Target, acetolactate synthase (possibly a single domain): MKLAAALVLAATPALAIDVPSGQPVDLQEVLVDEIGAETWLRFRFTAPQIARDGGHIGHAQAGPDMAFLCDTLVIPYMAQYALAGDMIVISLADRVTEFGAVDPDATQFFEAFRVNGDTCIWEAL

Starting binder, a nanobody numbered sequentially along its chain: QVQLVESGGGLVQAEGSLRLSCLVSGDISDNNPLGWYRQAPGKQREFVARITSDGSTKYADSVRGRFTISKDNSKKTLYLQMGSLQPEDTAVYYCRLLFDDRYWGQGTQVTVSS

Predicted complex (target, then binder):
Amino acid sequence: MKLAAALVLAATPALAIDVPSGQPVDLQEVLVDEIGAETWLRFRFTAPQIARDGGHIGHAQAGPDMAFLCDTLVIPYMAQYALAGDMIVISLADRVTEFGAVDPDATQFFEAFRVNGDTCIWEAL
Amino acid sequence: QVQLVESGGGLVQAEGSLRLSCLVSGDISDNNPLGWYRQAPGKQREFVARITSDGSTKYADSVRGRFTISKDNSKKTLYLQMGSLQPEDTAVYYCRLLFDDRYWGQGTQVTVSS
């Protein structure tokens, strides 16, 4: 098992999240992933409409959704749980997936950010 | 679909050197950092090193100064140059994409004898 800590959210906010594309997005889990001396916080979401089969949301539409999630969900989540990280990785997958398991059939989009004050700054790595 | 194939493992004496290679094939995103992990018998997989698209590197404390991660974009190959090897470095070494967590290689065995 990966060295990751999953924090249990007290609320189930899935129906309250209005991302720019309008697609449904649910938080699956939050992982603390240590990459050497860096801490990466992975916010893993499900988003069924990005599926290659039957979905219609591509990365171009999902990119703004992930940026929105970073500012509106991730920042408050970090404050609530006293989390800090050098990198925020937001991922959308078309289904529930296990972190670190090989799953080539799943569709996944991702973006990385750093936090500057109360704002996420996109990282073009 | 992405495939990751590690090679270059083997048996080496302590204080020796070895270079691992990871061939990355398929349609990969240009913003996906690459990394090496290792798993010793009876232990969990642990981070070894990663490199970003702009060439920035980070290492686990246990290997800093002894290992060097690099890549050759034209060959789609990730490398791990391992020096000053110790028996504690014995493990199966895996490469992976760090943002896209769907893909791992099958691993290559490194065995360091005393």
């Amino acid at each position: 098992m990966k060295l990751a800590a999953a924090l249990v959210l007290a609320a189930t906010p899935a129906l309250a999240i209005d991302v720019p594309s309008g697609q449904p997005v649910d938080l699956q889990e939050v992982l603390v992933d240590e990459i050497g001396a860096e801490t990466w916080l992975r916010f893993r979401f499900t988003a069924p409409q990005i599926a290659r089969d039957g979905g219609h949301i591509g990365h171009a539409q999902a990119g703004p959704d992930m940026a929105f999630l970073c500012d509106t969900l991730v920042i408050p989540y970090m404050a609530q749980y006293a989390l800090a990280g050098d990198m925020i990785v937001i991922s959308l997958a078309d289904r529930v997936t296990e972190f670190g398991a090989v799953d080539p059939d799943a569709t996944q989009f991702f973006e990385a950010f750093r936090v500057n004050g109360d704002t996420c700054i996109w990282e073009a790595l | 679909q992405v495939q990751l194939v590690e090679s270059g493992g083997g048996l080496v004496q302590a204080e020796g050197s070895l270079r691992l290679s990871c061939l990355v094939s398929g349609d990969i995103s240009d913003n996906n950092p690459l990394g090496w992990y290792r798993q010793a018998p009876g232990k969990q997989r642990e981070f070894v090193a990663r490199i970003t698209s702009d060439g920035s590197t980070k290492y686990a404390d246990s290997v800093r100064g002894r290992f060097t991660i690099s890549k050759d974009n034209s060959k789609k190959t990730l490398y791990l140059q391992m020096g000053s090897l110790q028996p504690e470095d014995t493990a199966v070494y895996y490469c992976r994409l760090l943002f896209d967590d769907r893909y791992w290689g099958q691993g290559t065995q490194v065995t360091v004898s005393s």

The site is a face of target strands bearing Ile35, Glu38, Trp40, Arg42 and Phe110, flanked by a loop around Gly100. The binder meets it with all three CDRs and part of its framework. Every structure and outcome here is computed, and nothing has been measured. Each candidate mutates the template, meaning the best binder so far.

## Candidate 1

What does S29F+P33F do in CDR1? It is predicted to bind better and becomes the template. Pro33 touched only the target's Trp40, whereas Phe33 also reaches Met87 and Glu123. Position 29 loses its faint contact with target Phe110.

The pose shifts, and binder Phe99 trades target Val89 for Met87 and gains a hydrogen bond to Arg42. The larger nonpolar surface at 33 plausibly helps, though neither mutation is tested alone.

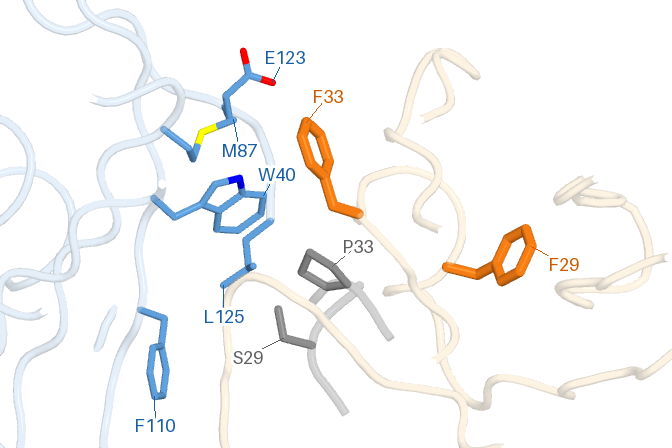
S29F+P33F near target Trp40, Met87, Phe110 and Glu123, with old side chains gray, new ones orange and target residues blue. In every panel, a dashed line is a polar contact in that particular model; the description keeps to bonds found in a majority of the models.

## Candidate 2

How does R96G+R102W fare in CDR3? The calculation strongly disfavors it. Arg96 sat near the like charge of target Arg42, and Arg102 lay against target Gln108 and Phe110. No reliable pose emerges, so any benefit from removing the repulsion remains unseen.

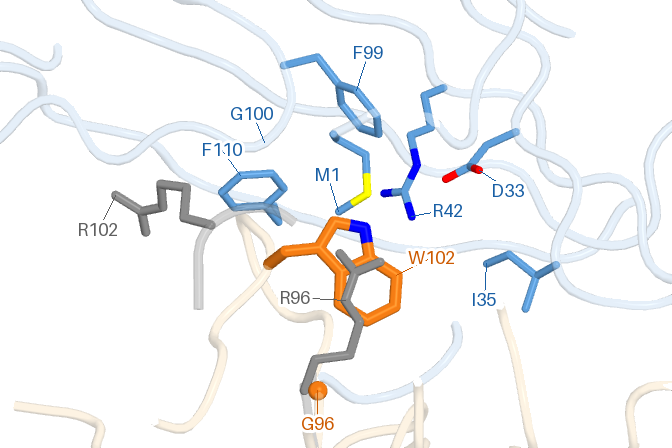
R96G+R102W laid onto the template's pose, near target Arg42 and Phe110.

## Candidate 3

What follows from F33A+R102Y? Predicted binding is far worse, with no dependable placement. Alanine is too short to cover target Trp40, Met87 and Glu123 as Phe33 did, while tyrosine replaces the flexible arginine beside Gln108 and Phe110. Either could be responsible.

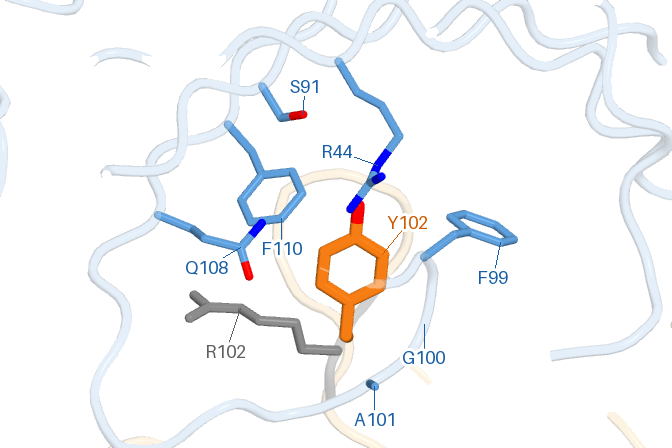
R102Y laid onto the template's pose, near target Gln108 and Phe110.

## Candidate 4

And N31H+L98I? This pair is predicted to bind worse. His31 loses Asn31's light touch on target Ala124 and Leu125, while Ile98 keeps leucine's contacts with Trp40 and Arg42. Binder Arg96 gains a salt bridge to target Asp33, but binder Phe99 leaves Met87. Branching nearer the backbone at 98 may disturb its neighbor.

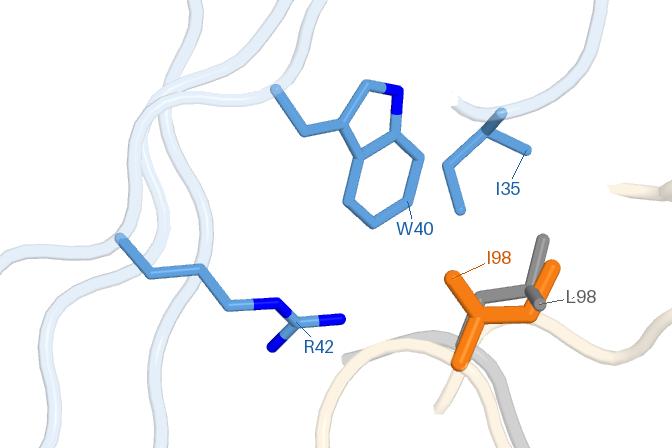
L98I beside target Ile35, Trp40 and Arg42.

## Candidate 5

Where does K58H+R96L lead? It is heavily disfavored by the calculation. Lys58, in CDR2, rested against target Glu38. The binder now sits differently, with His58 hydrogen-bonded to target His59 and Leu96 against Leu125. Losing a positive charge near Glu38 may outweigh any relief near Arg42.

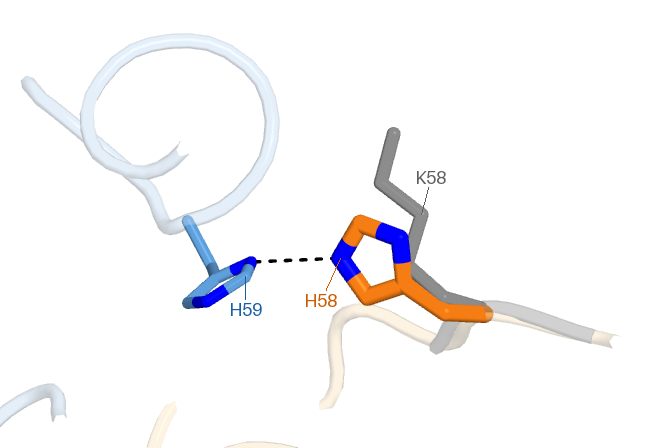
K58H beside target His59, with the old binder laid onto the new pose.

## Candidate 6

What is the effect of N31Y+D101G? The candidate is predicted to bind much worse, and its position is unresolved. Asn31 was peripheral, but Asp101 touched target Phe99, Gly100 and Phe110 and hydrogen-bonded to the Gly100 backbone. Glycine has no side chain to do this and may also loosen CDR3.

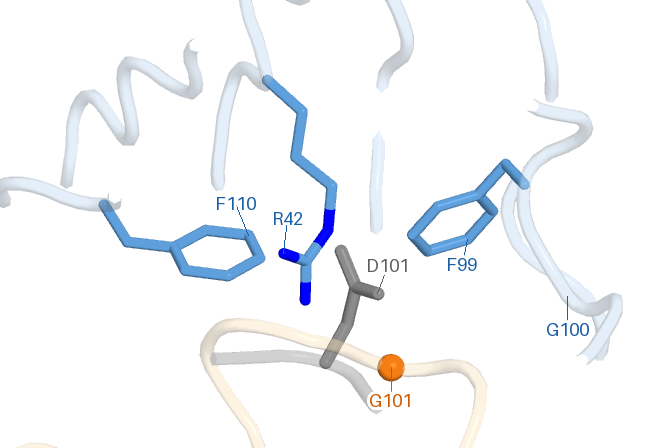
D101G near target Phe99, Gly100 and Phe110.

## Candidate 7

How about D101T+R102Y? The calculation disfavors it by a wide margin and finds no convincing pose. Threonine can form hydrogen bonds but lacks aspartate's charge and reach toward target Gly100. Tyrosine again replaces the arginine beside Gln108 and Phe110, so the two effects cannot be separated.

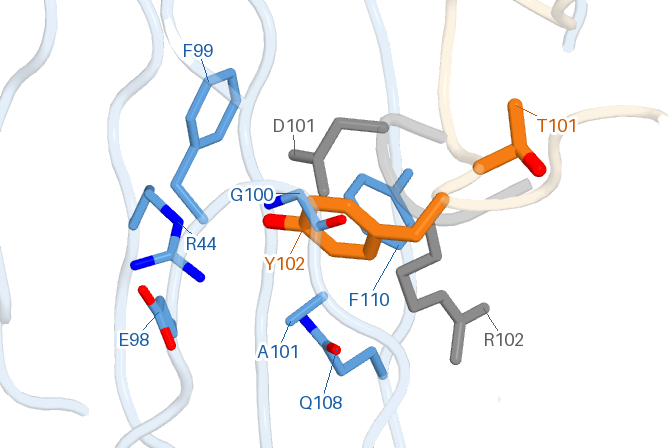
D101T+R102Y laid onto the template's pose, near target Gly100, Gln108 and Phe110.

## Candidate 8

What does N31V+F99Y bring? Predicted binding is worse. Val31 only grazes target Ala124. Like phenylalanine, Tyr99 contacts target Trp40 and Ala112 and keeps the backbone hydrogen bond to Arg42, but it loses Met87. An added hydroxyl may be awkward in this largely nonpolar patch.

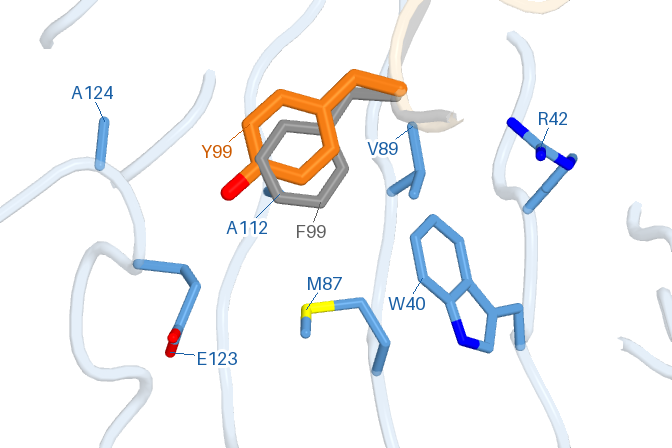
F99Y among target Trp40, Arg42, Met87 and Ala112.

## Candidate 9

What happens with F33M+D100Y? It is predicted to bind far worse, and no trustworthy complex results. Methionine is nonpolar but lacks the flat ring that met target Trp40, Met87 and Glu123. Tyrosine adds bulk where Asp100 already touched target Phe110. Either change might spoil the fit.

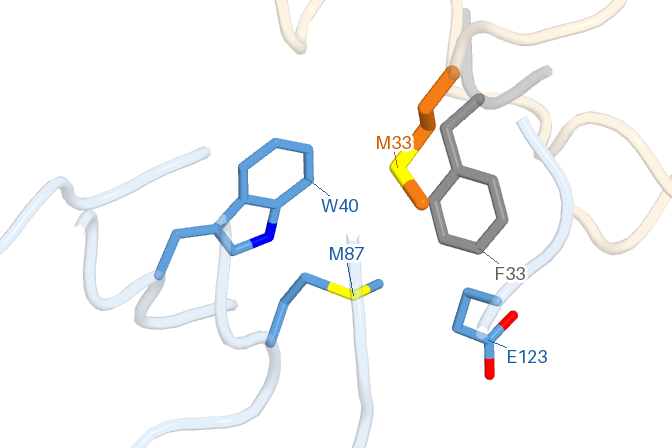
F33M beside target Trp40, Met87 and Glu123.

## Candidate 10

How does N31S+N32S compare? The calculation favors it, and it becomes the template. Asn31 only brushed target Ala124 and Leu125, and neither Asn32 nor the two serines holds a lasting contact. The contacts do not explain the gain, though smaller side chains might suit the shape of CDR1.

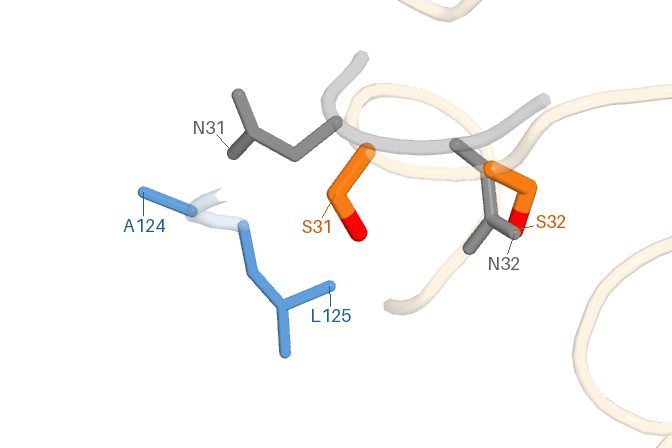
N31S+N32S near target Ala124 and Leu125.

## Candidate 11

What comes of S31N+Y103V? Predicted binding falls sharply, leaving no reliable pose. Ser31 had no stable partner, while Tyr103 in CDR3 leaned on target Val102. Earlier templates docked with Asn31, so suspicion falls mainly on the shorter reach of Val103.

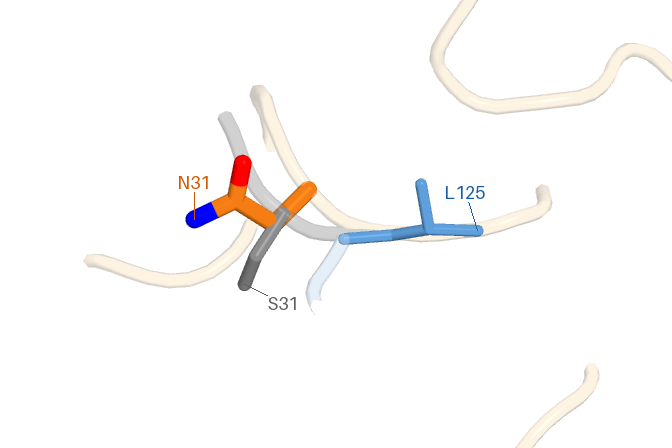
S31N near target Leu125.

## Candidate 12

And S31D+D101F? This candidate is strongly disfavored by the calculation and cannot be placed with confidence. Asp31 adds charge at a position without steady contacts. Phe101 cannot make aspartate's side-chain hydrogen bond to the target loop at Gly100, a loss that may also explain the glycine result.

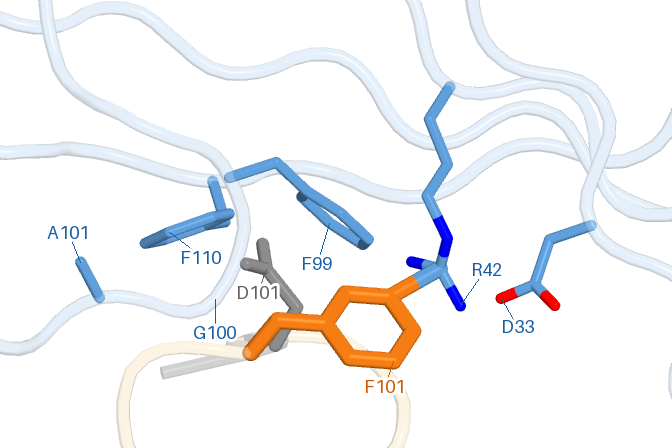
D101F near target Phe99, Gly100 and Phe110.

## Candidate 13

What does K58T+D100S do? It is predicted to bind much worse, in another orientation. Position 58 moves from target Glu38 to Trp122, and Ser100 loses aspartate's contact with Phe110. Both substitutions remove a charge and shorten a side chain, possibly weakening two separate footholds.

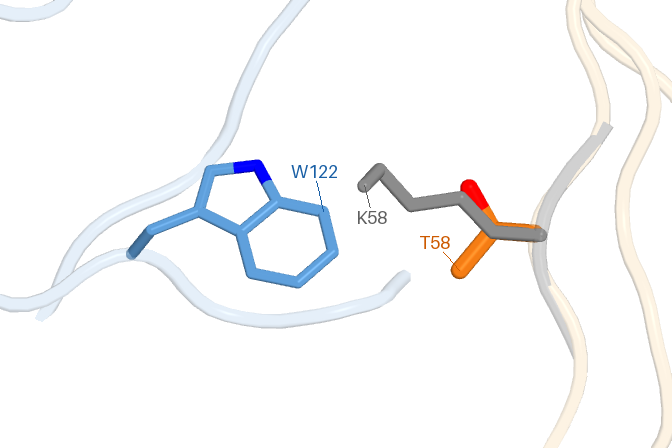
K58T beside target Trp122, with the old binder laid onto the new pose.

## Candidate 14

How does K58R+L98Q turn out? The calculation puts it far below the template. In a changed pose, Arg58 lies against target Trp122, and Gln98 hydrogen-bonds to the Leu125 backbone, abandoning Trp40 and Arg42. Keeping the positive charge at 58 does not save this pair, and polar glutamine probably suits Trp40 poorly.

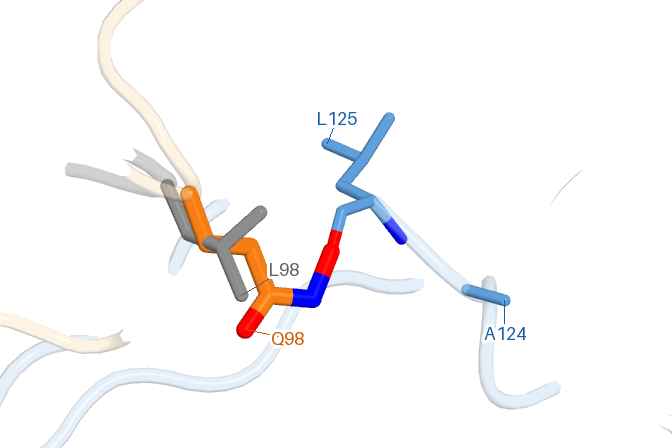
L98Q near target Ala124 and Leu125, with the old binder laid onto the new pose.

## Candidate 15

What about S31A+L98N? Far worse binding is predicted, with no settled pose. Ala31 removes only a hydroxyl that had no steady target partner. Asn98 is close to leucine in size but puts an amide where hydrocarbon met target Trp40, making it the likelier cause.

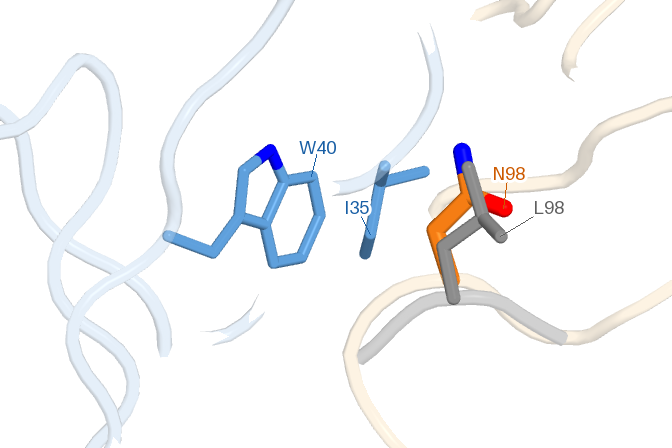
L98N beside target Ile35 and Trp40.

## Candidate 16

What results from D30G+R102L? It is disfavored by the calculation. Position 30, in CDR1, stays clear of the target in both forms. Arg102 spanned target Ala101, Gln108 and Phe110, whereas Leu102 meets Trp40 in a different pose. Arginine's length and polar tip may help hold the template's arrangement.

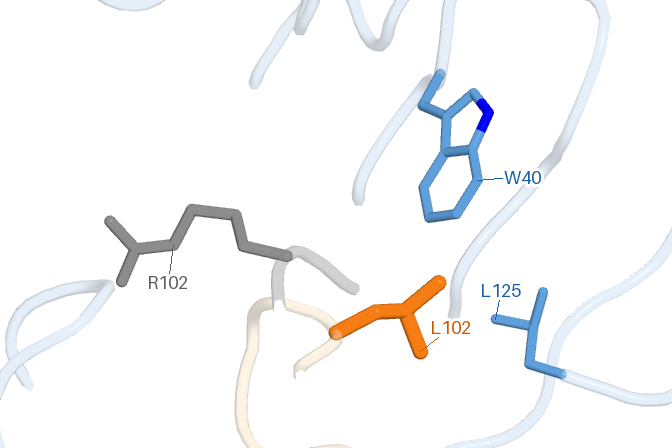
D30G+R102L at position 102, near target Trp40 and Leu125, with the old binder laid onto the new pose.

## The resulting design

Candidate 10 is the best overall, carrying S29F+N31S+N32S+P33F. It is predicted to bind far better than the starting nanobody, with moderate confidence in its modelled interface.

Its sequence: QVQLVESGGGLVQAEGSLRLSCLVSGDIFDSSFLGWYRQAPGKQREFVARITSDGSTKYADSVRGRFTISKDNSKKTLYLQMGSLQPEDTAVYYCRLLFDDRYWGQGTQVTVSS

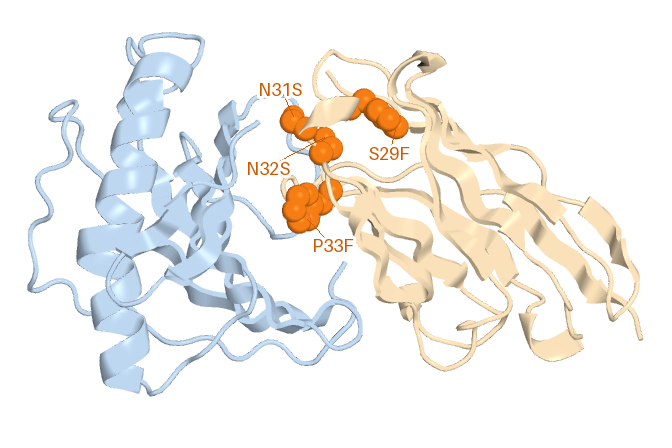
The final complex, with the target pale blue, the binder pale orange and the side chains that differ from the start as orange spheres.

## What this target wants

The predictions favor nonpolar side chains around target Trp40: leucine at binder position 98, and phenylalanines at 33 and 99 that also reach Met87. The backbone at 98 and 99 hydrogen-bonds to target Arg42.

Around this core, they favor keeping Asp101 for its hydrogen bond to target Gly100, Asp100 and Arg102 against Phe110, and Tyr103 against Val102. Binder Arg50 and Lys58 supply positive charge at target Glu38, while framework Phe47 covers Ile35 and Gly36. Small serines are favored as a pair at 31 and 32, without steady target contact.

Changes to avoid, judging by the calculation, include polar residues at 98, smaller ones at 33, aromatics at 102 and replacements for Asp101 or Lys58. Even removing Arg96 from beside target Arg42 brings no predicted gain in the pairs tried. Because every mutation has a partner, these preferences for individual positions remain inferences.